Redesigning a minibinder for a bacterial cytochrome

The target is a c-type cytochrome from Sessilibacter corallicola.

Target sequence: MKVWQSLVGVVLMISALPTLAHSSKDPIESLVIYRHALFGLIDTHVEKMGHVVKGHQAYNQEEIQISADVVAALAKVAEQGFAIESAVKGSDAKPDVWKNKEDFAIELQQLIDTSEALANNAGNEDDFKTNFIPLVKTCKSCHNKYRK

Starting minibinder: DEAEELLQEAIELIADFFGQNDENDEDARIMEMLAEELAEDGQEEALEEFIRIARRFIAEDEDEEDREEKAEFLLDLLFDIVFDDDGRSWWRF

In silico complex, binder last:
């Protein structure tokens, strides 16, 4: 009966679960892509705000507020990009991220705290510029310890 | 210590360079914060470089347009030493 042969073929495909798992996205590659996208957006907005601090671009309250809010939102979801050890080729993260997890969590919390302080103080030029420095100091600190 | 002495000298030069113009108070404050960061990091050579350039600019200061250009240069110098010597990619993972 030809119907049974078709059903057996489907069952055999299901019983090849390692093959189906092989077709799923690599979790390590997904984390590296996540980090590159997330920190790429953070970097873009930090650079944009930095041009205003350095006097290369005029302060615009609405644009600065948007950039500050974006960085604060992304900071809150940065940790999940490091959920599994993934110091692999194509990543700039040092293995120390996973060796010194407690200190790395402190650095991420500082990113959250300084980006939130910036977003809460972006309403005028003086407060924005003053609160921008602690944010980039956090970027420098984490980079020096945990990025190649 | 040497970094603390250099920081004090840098702060005095920033105050001298900007004077009492209220438009410059914001830039002076940012430069002071950046100089403090250099001192905390023990970057004495960078502080010495800033001091040398700032003294030259004070001695050369002729008009307001020239001063604004020199202020921008000094701010860029400090900012780039503290945060980004090679460009703005310190947050890629």

All structures and binding effects here are predicted by a model, and none is an experimental finding.

The first variant is D76P + D80L, replacing two acids in the binder's fourth helix. The starting design has no reliable placement on the target, so neither has known contacts. The pair is computed to be unfavorable, and the start remains the incumbent, the best design so far. Proline tends to break helices, but the variant also lacks a reliable placement, so the cause is uncertain.

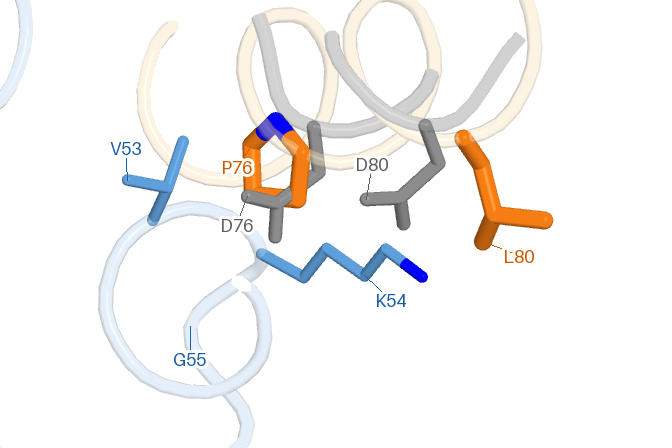
D76P + D80L near target V53, K54 and G55, with the old binder overlaid on the new pose, old side chains gray, new ones orange and target residues blue. Throughout, dashed lines are the polar contacts of just the one model drawn; a bond that most other predictions lack is treated as absent in the text.

F79Y + S89L adds a hydroxyl to a ring in the fourth helix and puts a greasy side chain in the binder's tail loop. The predicted effect is negative, with no dependable contacts to explain it.

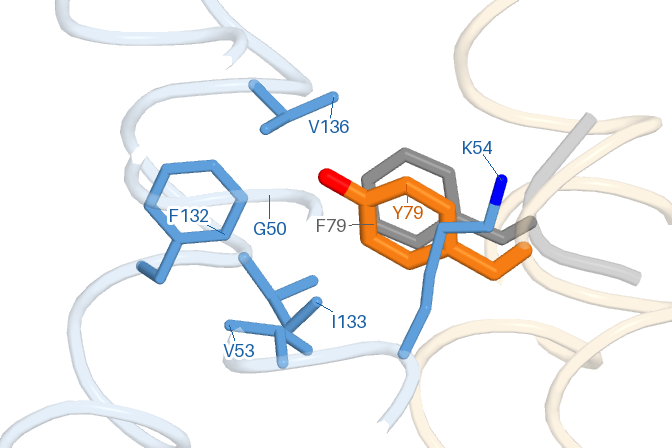
F79Y beside target V53, K54, F132 and V136.

D80Y + W90Q trades a helix acid for an aromatic ring and a tail tryptophan for a polar amide. This variant is less likely to bind, by the model, and its position stays uncertain.

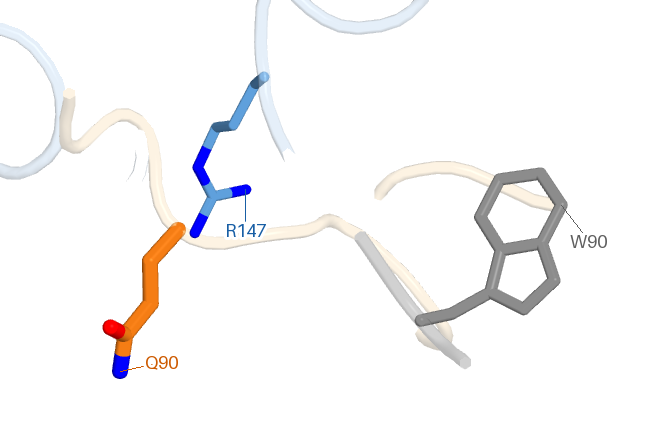
W90Q near target R147, with the old binder overlaid on the new pose.

R29Y + W91F removes a positive charge from the second helix and shrinks a ring in the tail. The prediction hardly moves, and the pair is set aside with the binder still unplaced.

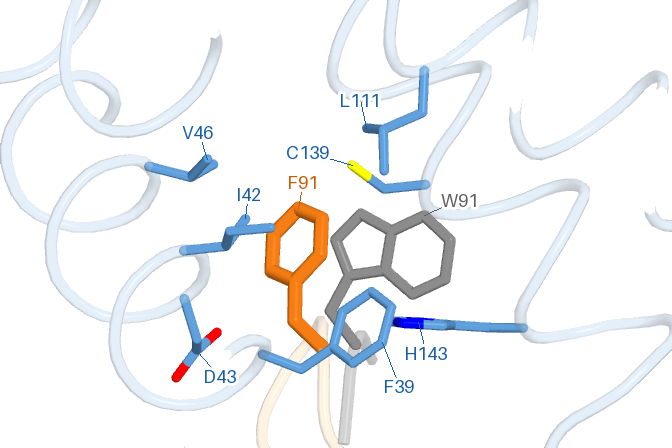
W91F among target F39, D43, L111 and H143.

E40R + V82F reverses a charge in the second helix and adds bulk to the fourth. It is computed to be unfavorable, with no trustworthy interface to show why.

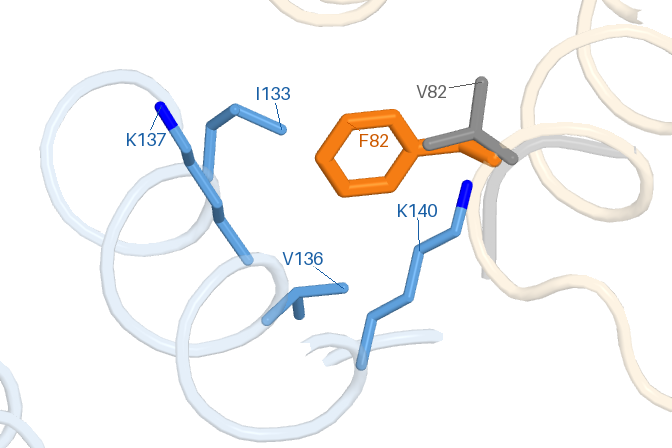
V82F beside target I133, V136, K137 and K140.

F79V + F93M takes aromatic rings from the fourth helix and the tip of the tail. The predicted effect is negative. Both replacements for F79 have now fared poorly, though each came with another swap and neither gave a settled complex.

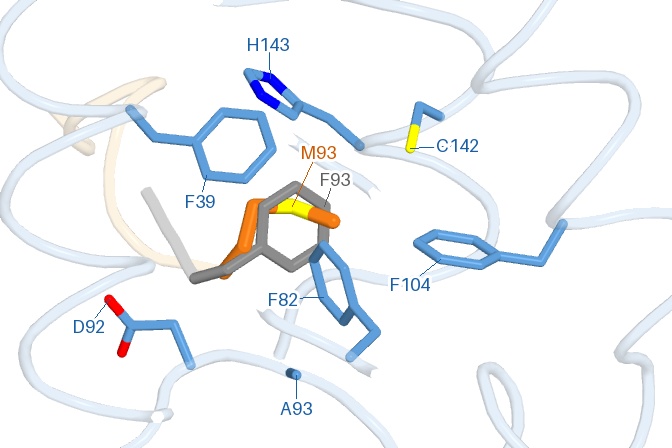
F93M among target F39, F82, A93 and H143.

L34V + S89H shortens a second-helix side chain and gives the tail an imidazole. By the model, binding becomes less likely. Valine suits helices less well than leucine, but no reliable contacts point to either swap.

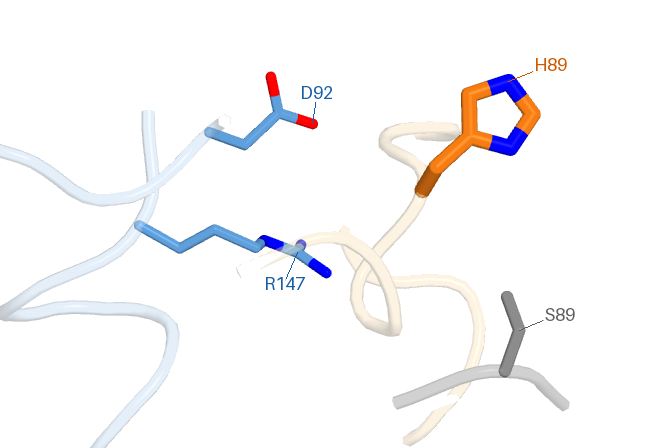
S89H near target D92 and R147, with the old binder overlaid on the new pose.

E72D + R88H shortens an acid in the fourth helix and weakens a positive charge in the tail. The computed effect is about neutral, and the unplaced starting design stays the incumbent.

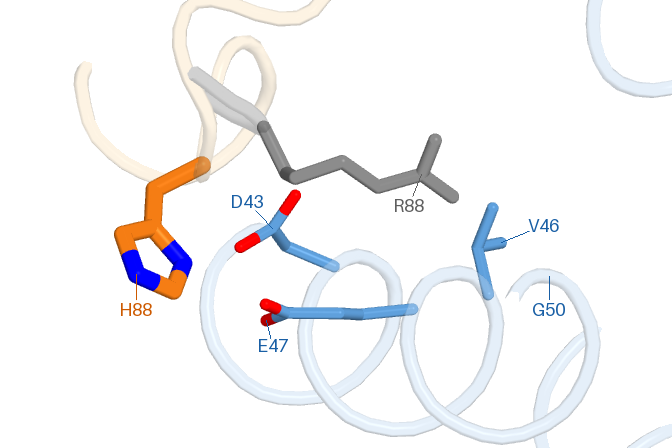
R88H near target D43, V46 and E47.

E26T + W91F replaces a second-helix acid with a small polar residue and again shrinks the tail ring, both at positions with no known partners. The predicted effect is strongly positive, and this becomes the incumbent. The binder now has a defined position: T26 hydrogen-bonds to target D126 and lies against it and K129, while F91 rests on target D43. A glutamate so near D126 would plausibly be repelled, whereas threonine can donate a hydrogen bond. W91F did little alongside R29Y, which hints at E26T, although neither swap is tested alone.

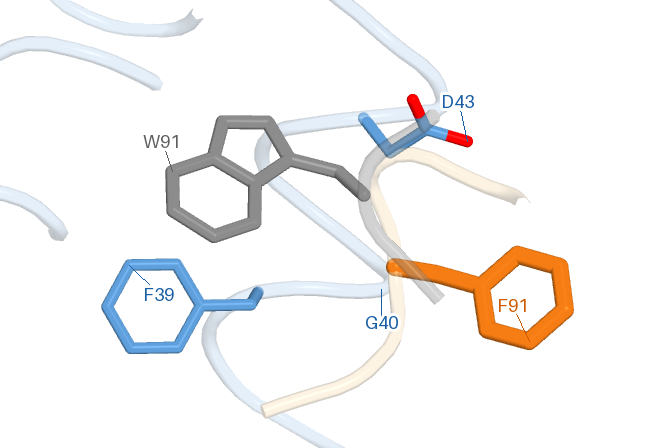
W91F beside target F39, G40 and D43, with the old binder overlaid on the new pose.

Next comes E72I + W90G. Binder E72 lies against target G55, and W90 leans on target K140 and H143 while making a backbone hydrogen bond with D43. The model finds binding about as likely as before, so the incumbent stays. I72 only grazes target K54 and G55, and the glycine only brushes H143 and R147. Elsewhere, binder L75 gains target K54 and M33 loses P134. The tryptophan seems to contribute less than its size suggests.

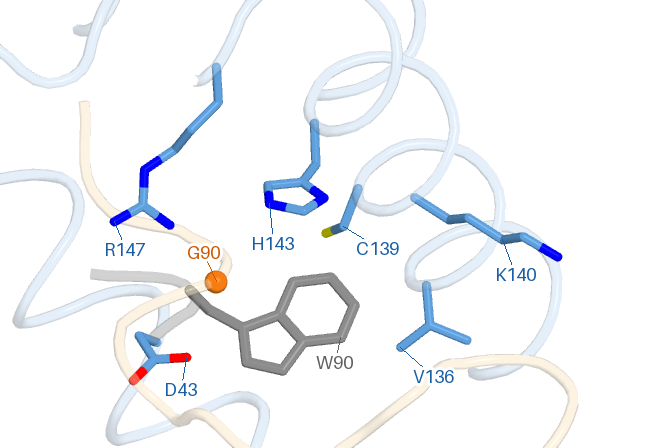
W90G near target D43, K140, H143 and R147.

S89K + W90G removes the same tryptophan along with a serine that hydrogen-bonds to target D43 and, through the backbone, R147. There is no appreciable predicted change, and the pair is dropped. K89 scarcely reaches those residues, but the glycine makes backbone hydrogen bonds with target H143 and R147, and binder F91 picks up H143. Losses and gains may roughly cancel.

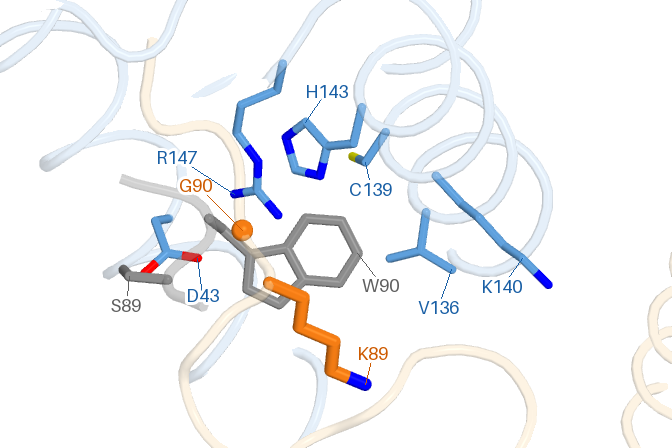
S89K + W90G near target D43, H143 and R147.

In M33Q + R88L, the methionine of the second helix covers target I133 and P134. The tail arginine hydrogen-bonds to the backbone of target K148 but sits close to the like-charged R147. The pair is computed to be favorable and becomes the incumbent. Q33 keeps only a light touch on I133, while L88 settles on target V136. Binder W90 gains target F39, L111 and C142, and F91 no longer packs against D43. Exchanging charge repulsion for hydrophobic contact is a plausible reason, though the credit belongs to the pair.

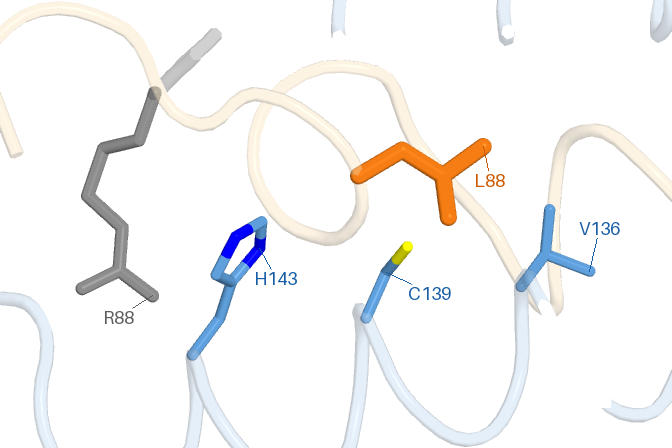
R88L beside target V136, C139 and H143, with the old binder overlaid on the new pose.

E68R + S89K changes a fourth-helix glutamate with no lasting target contact, plus the serine bonded to target D43 and R147. The predicted effect is essentially nil, and neither swap is kept. R68 finds no partner either. K89 retains the backbone bond with R147 and exchanges the D43 bond for a salt bridge with target E47, perhaps an even trade.

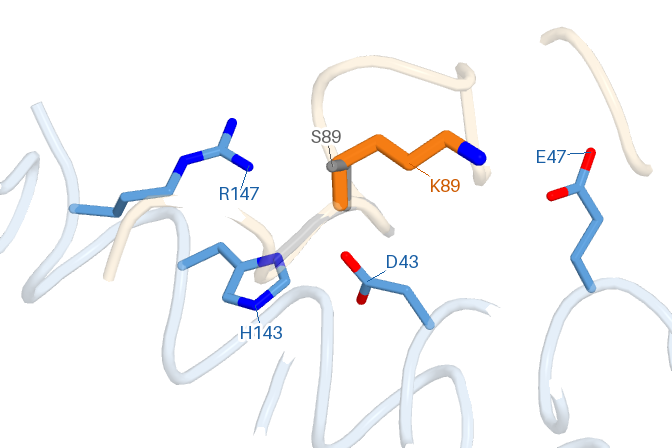
S89K among target D43, E47, H143 and R147.

L75F + G87A enlarges a fourth-helix leucine that just reaches target V53, and a tail glycine with a backbone hydrogen bond to target H143. More likely to bind, by the model, this variant takes over as incumbent. F75 spreads across target V53 and K54, and A87 keeps the backbone bond while adding contact with K140. Binder D76 gains target K54, D86 forms a salt bridge with R147, and R92 reaches target G90, while binder E72 and F79 lose G55 and V53 respectively. Both larger side chains appear to fill open space, and alanine may also steady the loop.

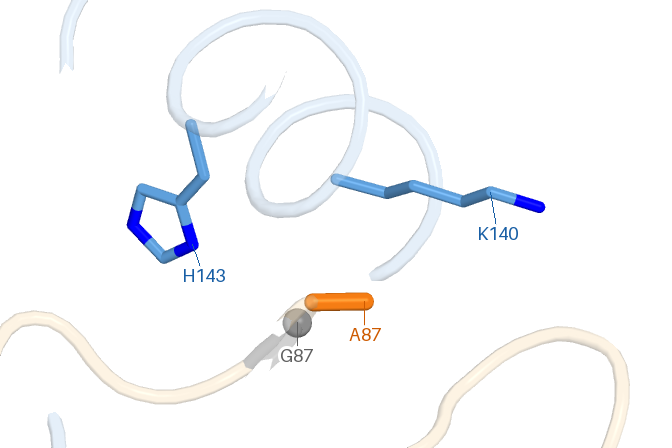
G87A beside target K140 and H143.

I30V + E68R trims a second-helix isoleucine lying on target K129 and I133, and again reverses the charge of the contact-free E68. The predicted effect is strongly negative. V30 holds I133 but loses K129, R68 has no stable partner, and binder D76 slips off target K54. Since E68R was tolerated alongside S89K, the shortened side chain at 30 is the likelier culprit, though it is not isolated.

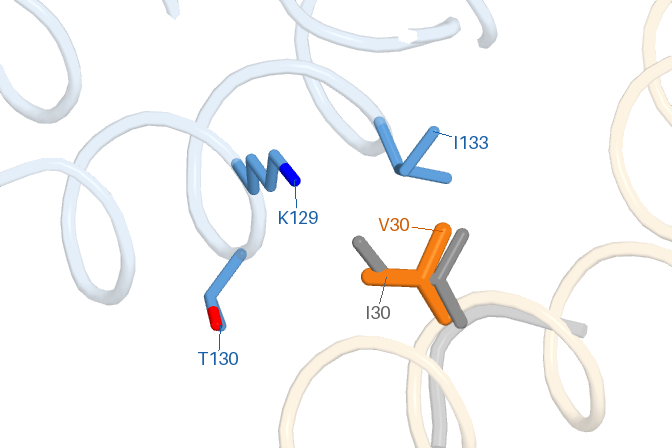
I30V beside target K129, T130 and I133.

E72M + F83Y alters a glutamate that skims target K54, G55 and H56, and a phenylalanine at the base of the tail that lies across target V136, K137 and K140. Computed binding is little changed, and the incumbent holds. M72 rests on G55, and Y83 covers the same residues as before. The ring probably does the work, with the hydroxyl adding little.

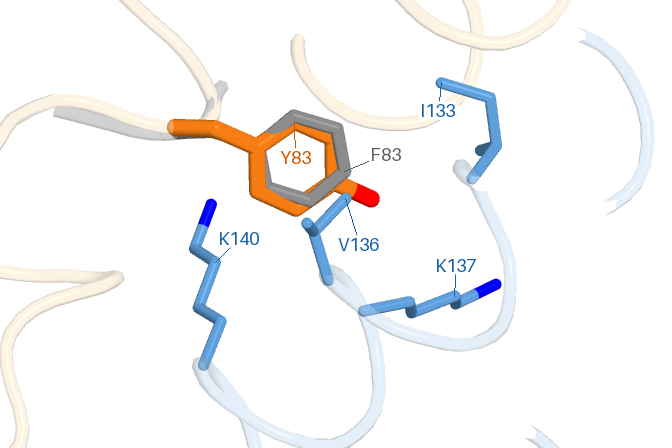
F83Y against target V136, K137 and K140.

D27L + A87D replaces a second-helix aspartate salt-bridged to target K129, and the alanine touching target K140 and H143. This is computed to be unfavorable. L27 makes no lasting contact, while D87 keeps the alanine's contacts but gains no salt bridge with K140. The lost charge pair at 27 is the most visible explanation, though placing an acid next to binder D86 may also cost something.

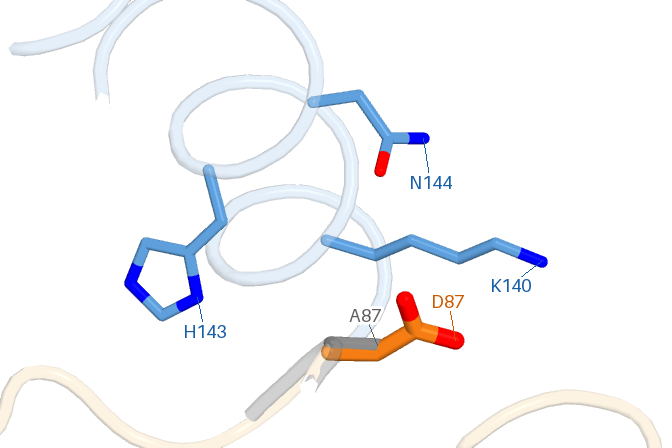
A87D beside target K140, H143 and N144.

S89K + W90G returns on the current incumbent. Here S89 makes backbone hydrogen bonds with target H143 and R147, and W90 nestles among target F39, D43, L111, C139, C142 and H143. This time the predicted effect is positive, and both swaps are kept. K89 lies along target D43, forms a salt bridge with E47 and retains the backbone bond with R147. The glycine keeps only the backbone bond with D43. Binder F93 gains target H143 and loses F104, and binder R92 leaves target G90. A flexible glycine may let the tail resettle around the new charge pair. The same swaps were neutral earlier, so their value seems to depend on the changes made since, perhaps neighboring A87 and L88.

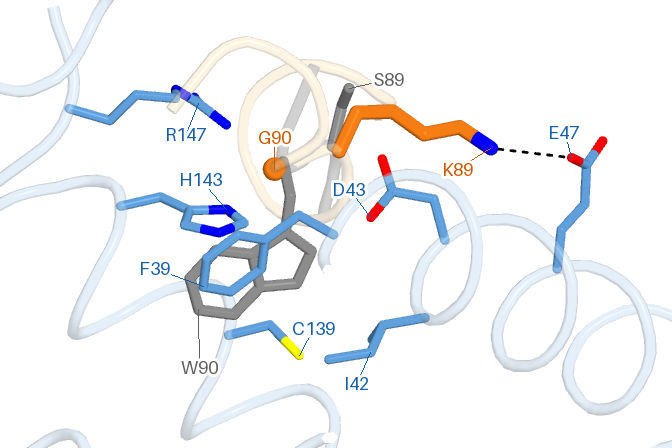
S89K + W90G among target F39, D43, E47, H143 and R147.

That variant is the best overall, carrying E26T + M33Q + L75F + G87A + R88L + S89K + W90G + W91F. It has a confidently modelled interface and is far more likely to bind than the start, by the model.

Final minibinder: DEAEELLQEAIELIADFFGQNDENDTDARIMEQLAEELAEDGQEEALEEFIRIARRFIAEDEDEEDREEKAEFLFDLLFDIVFDDDALKGFRF

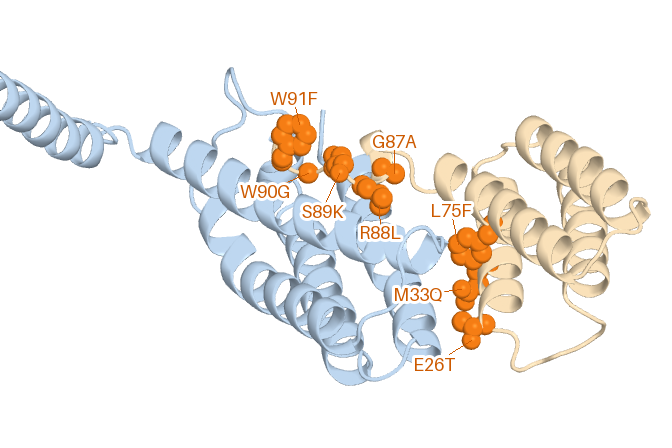
The final complex, with the target pale blue, the binder pale orange and side chains that differ from the start as orange spheres.

Against this target, the predictions favor hydrophobic contacts flanked by matched charges. In the binder's second helix, that means a small hydrogen-bond donor at 26 facing target D126, a full-length isoleucine at 30 on K129 and I133, and acids at 27 for K129 and at 37 and 41 for the K137 and K140 patch. In the fourth helix and just beyond, aromatic rings at 75, 79 and 83 cover target V53, K54, F132 and V136, while binder D76 and D80 engage target H56 and K54.

In the tail, the model favors an acid at 86 for target R147, alanine at 87 against K140, leucine at 88 on V136, and, with those in place, lysine at 89 for E47 together with glycine at 90. The backbone at 90 and 91 bonds with target D43, binder R92 pairs with target D92, and binder F93 sits among target F39, F82, H143 and Y146. Positions 68 and 72 seem to offer little. Although all the evidence comes from paired swaps, the predictions argue against shortening I30, removing the acids that meet target lysines, or placing like charges beside target D126 and R147.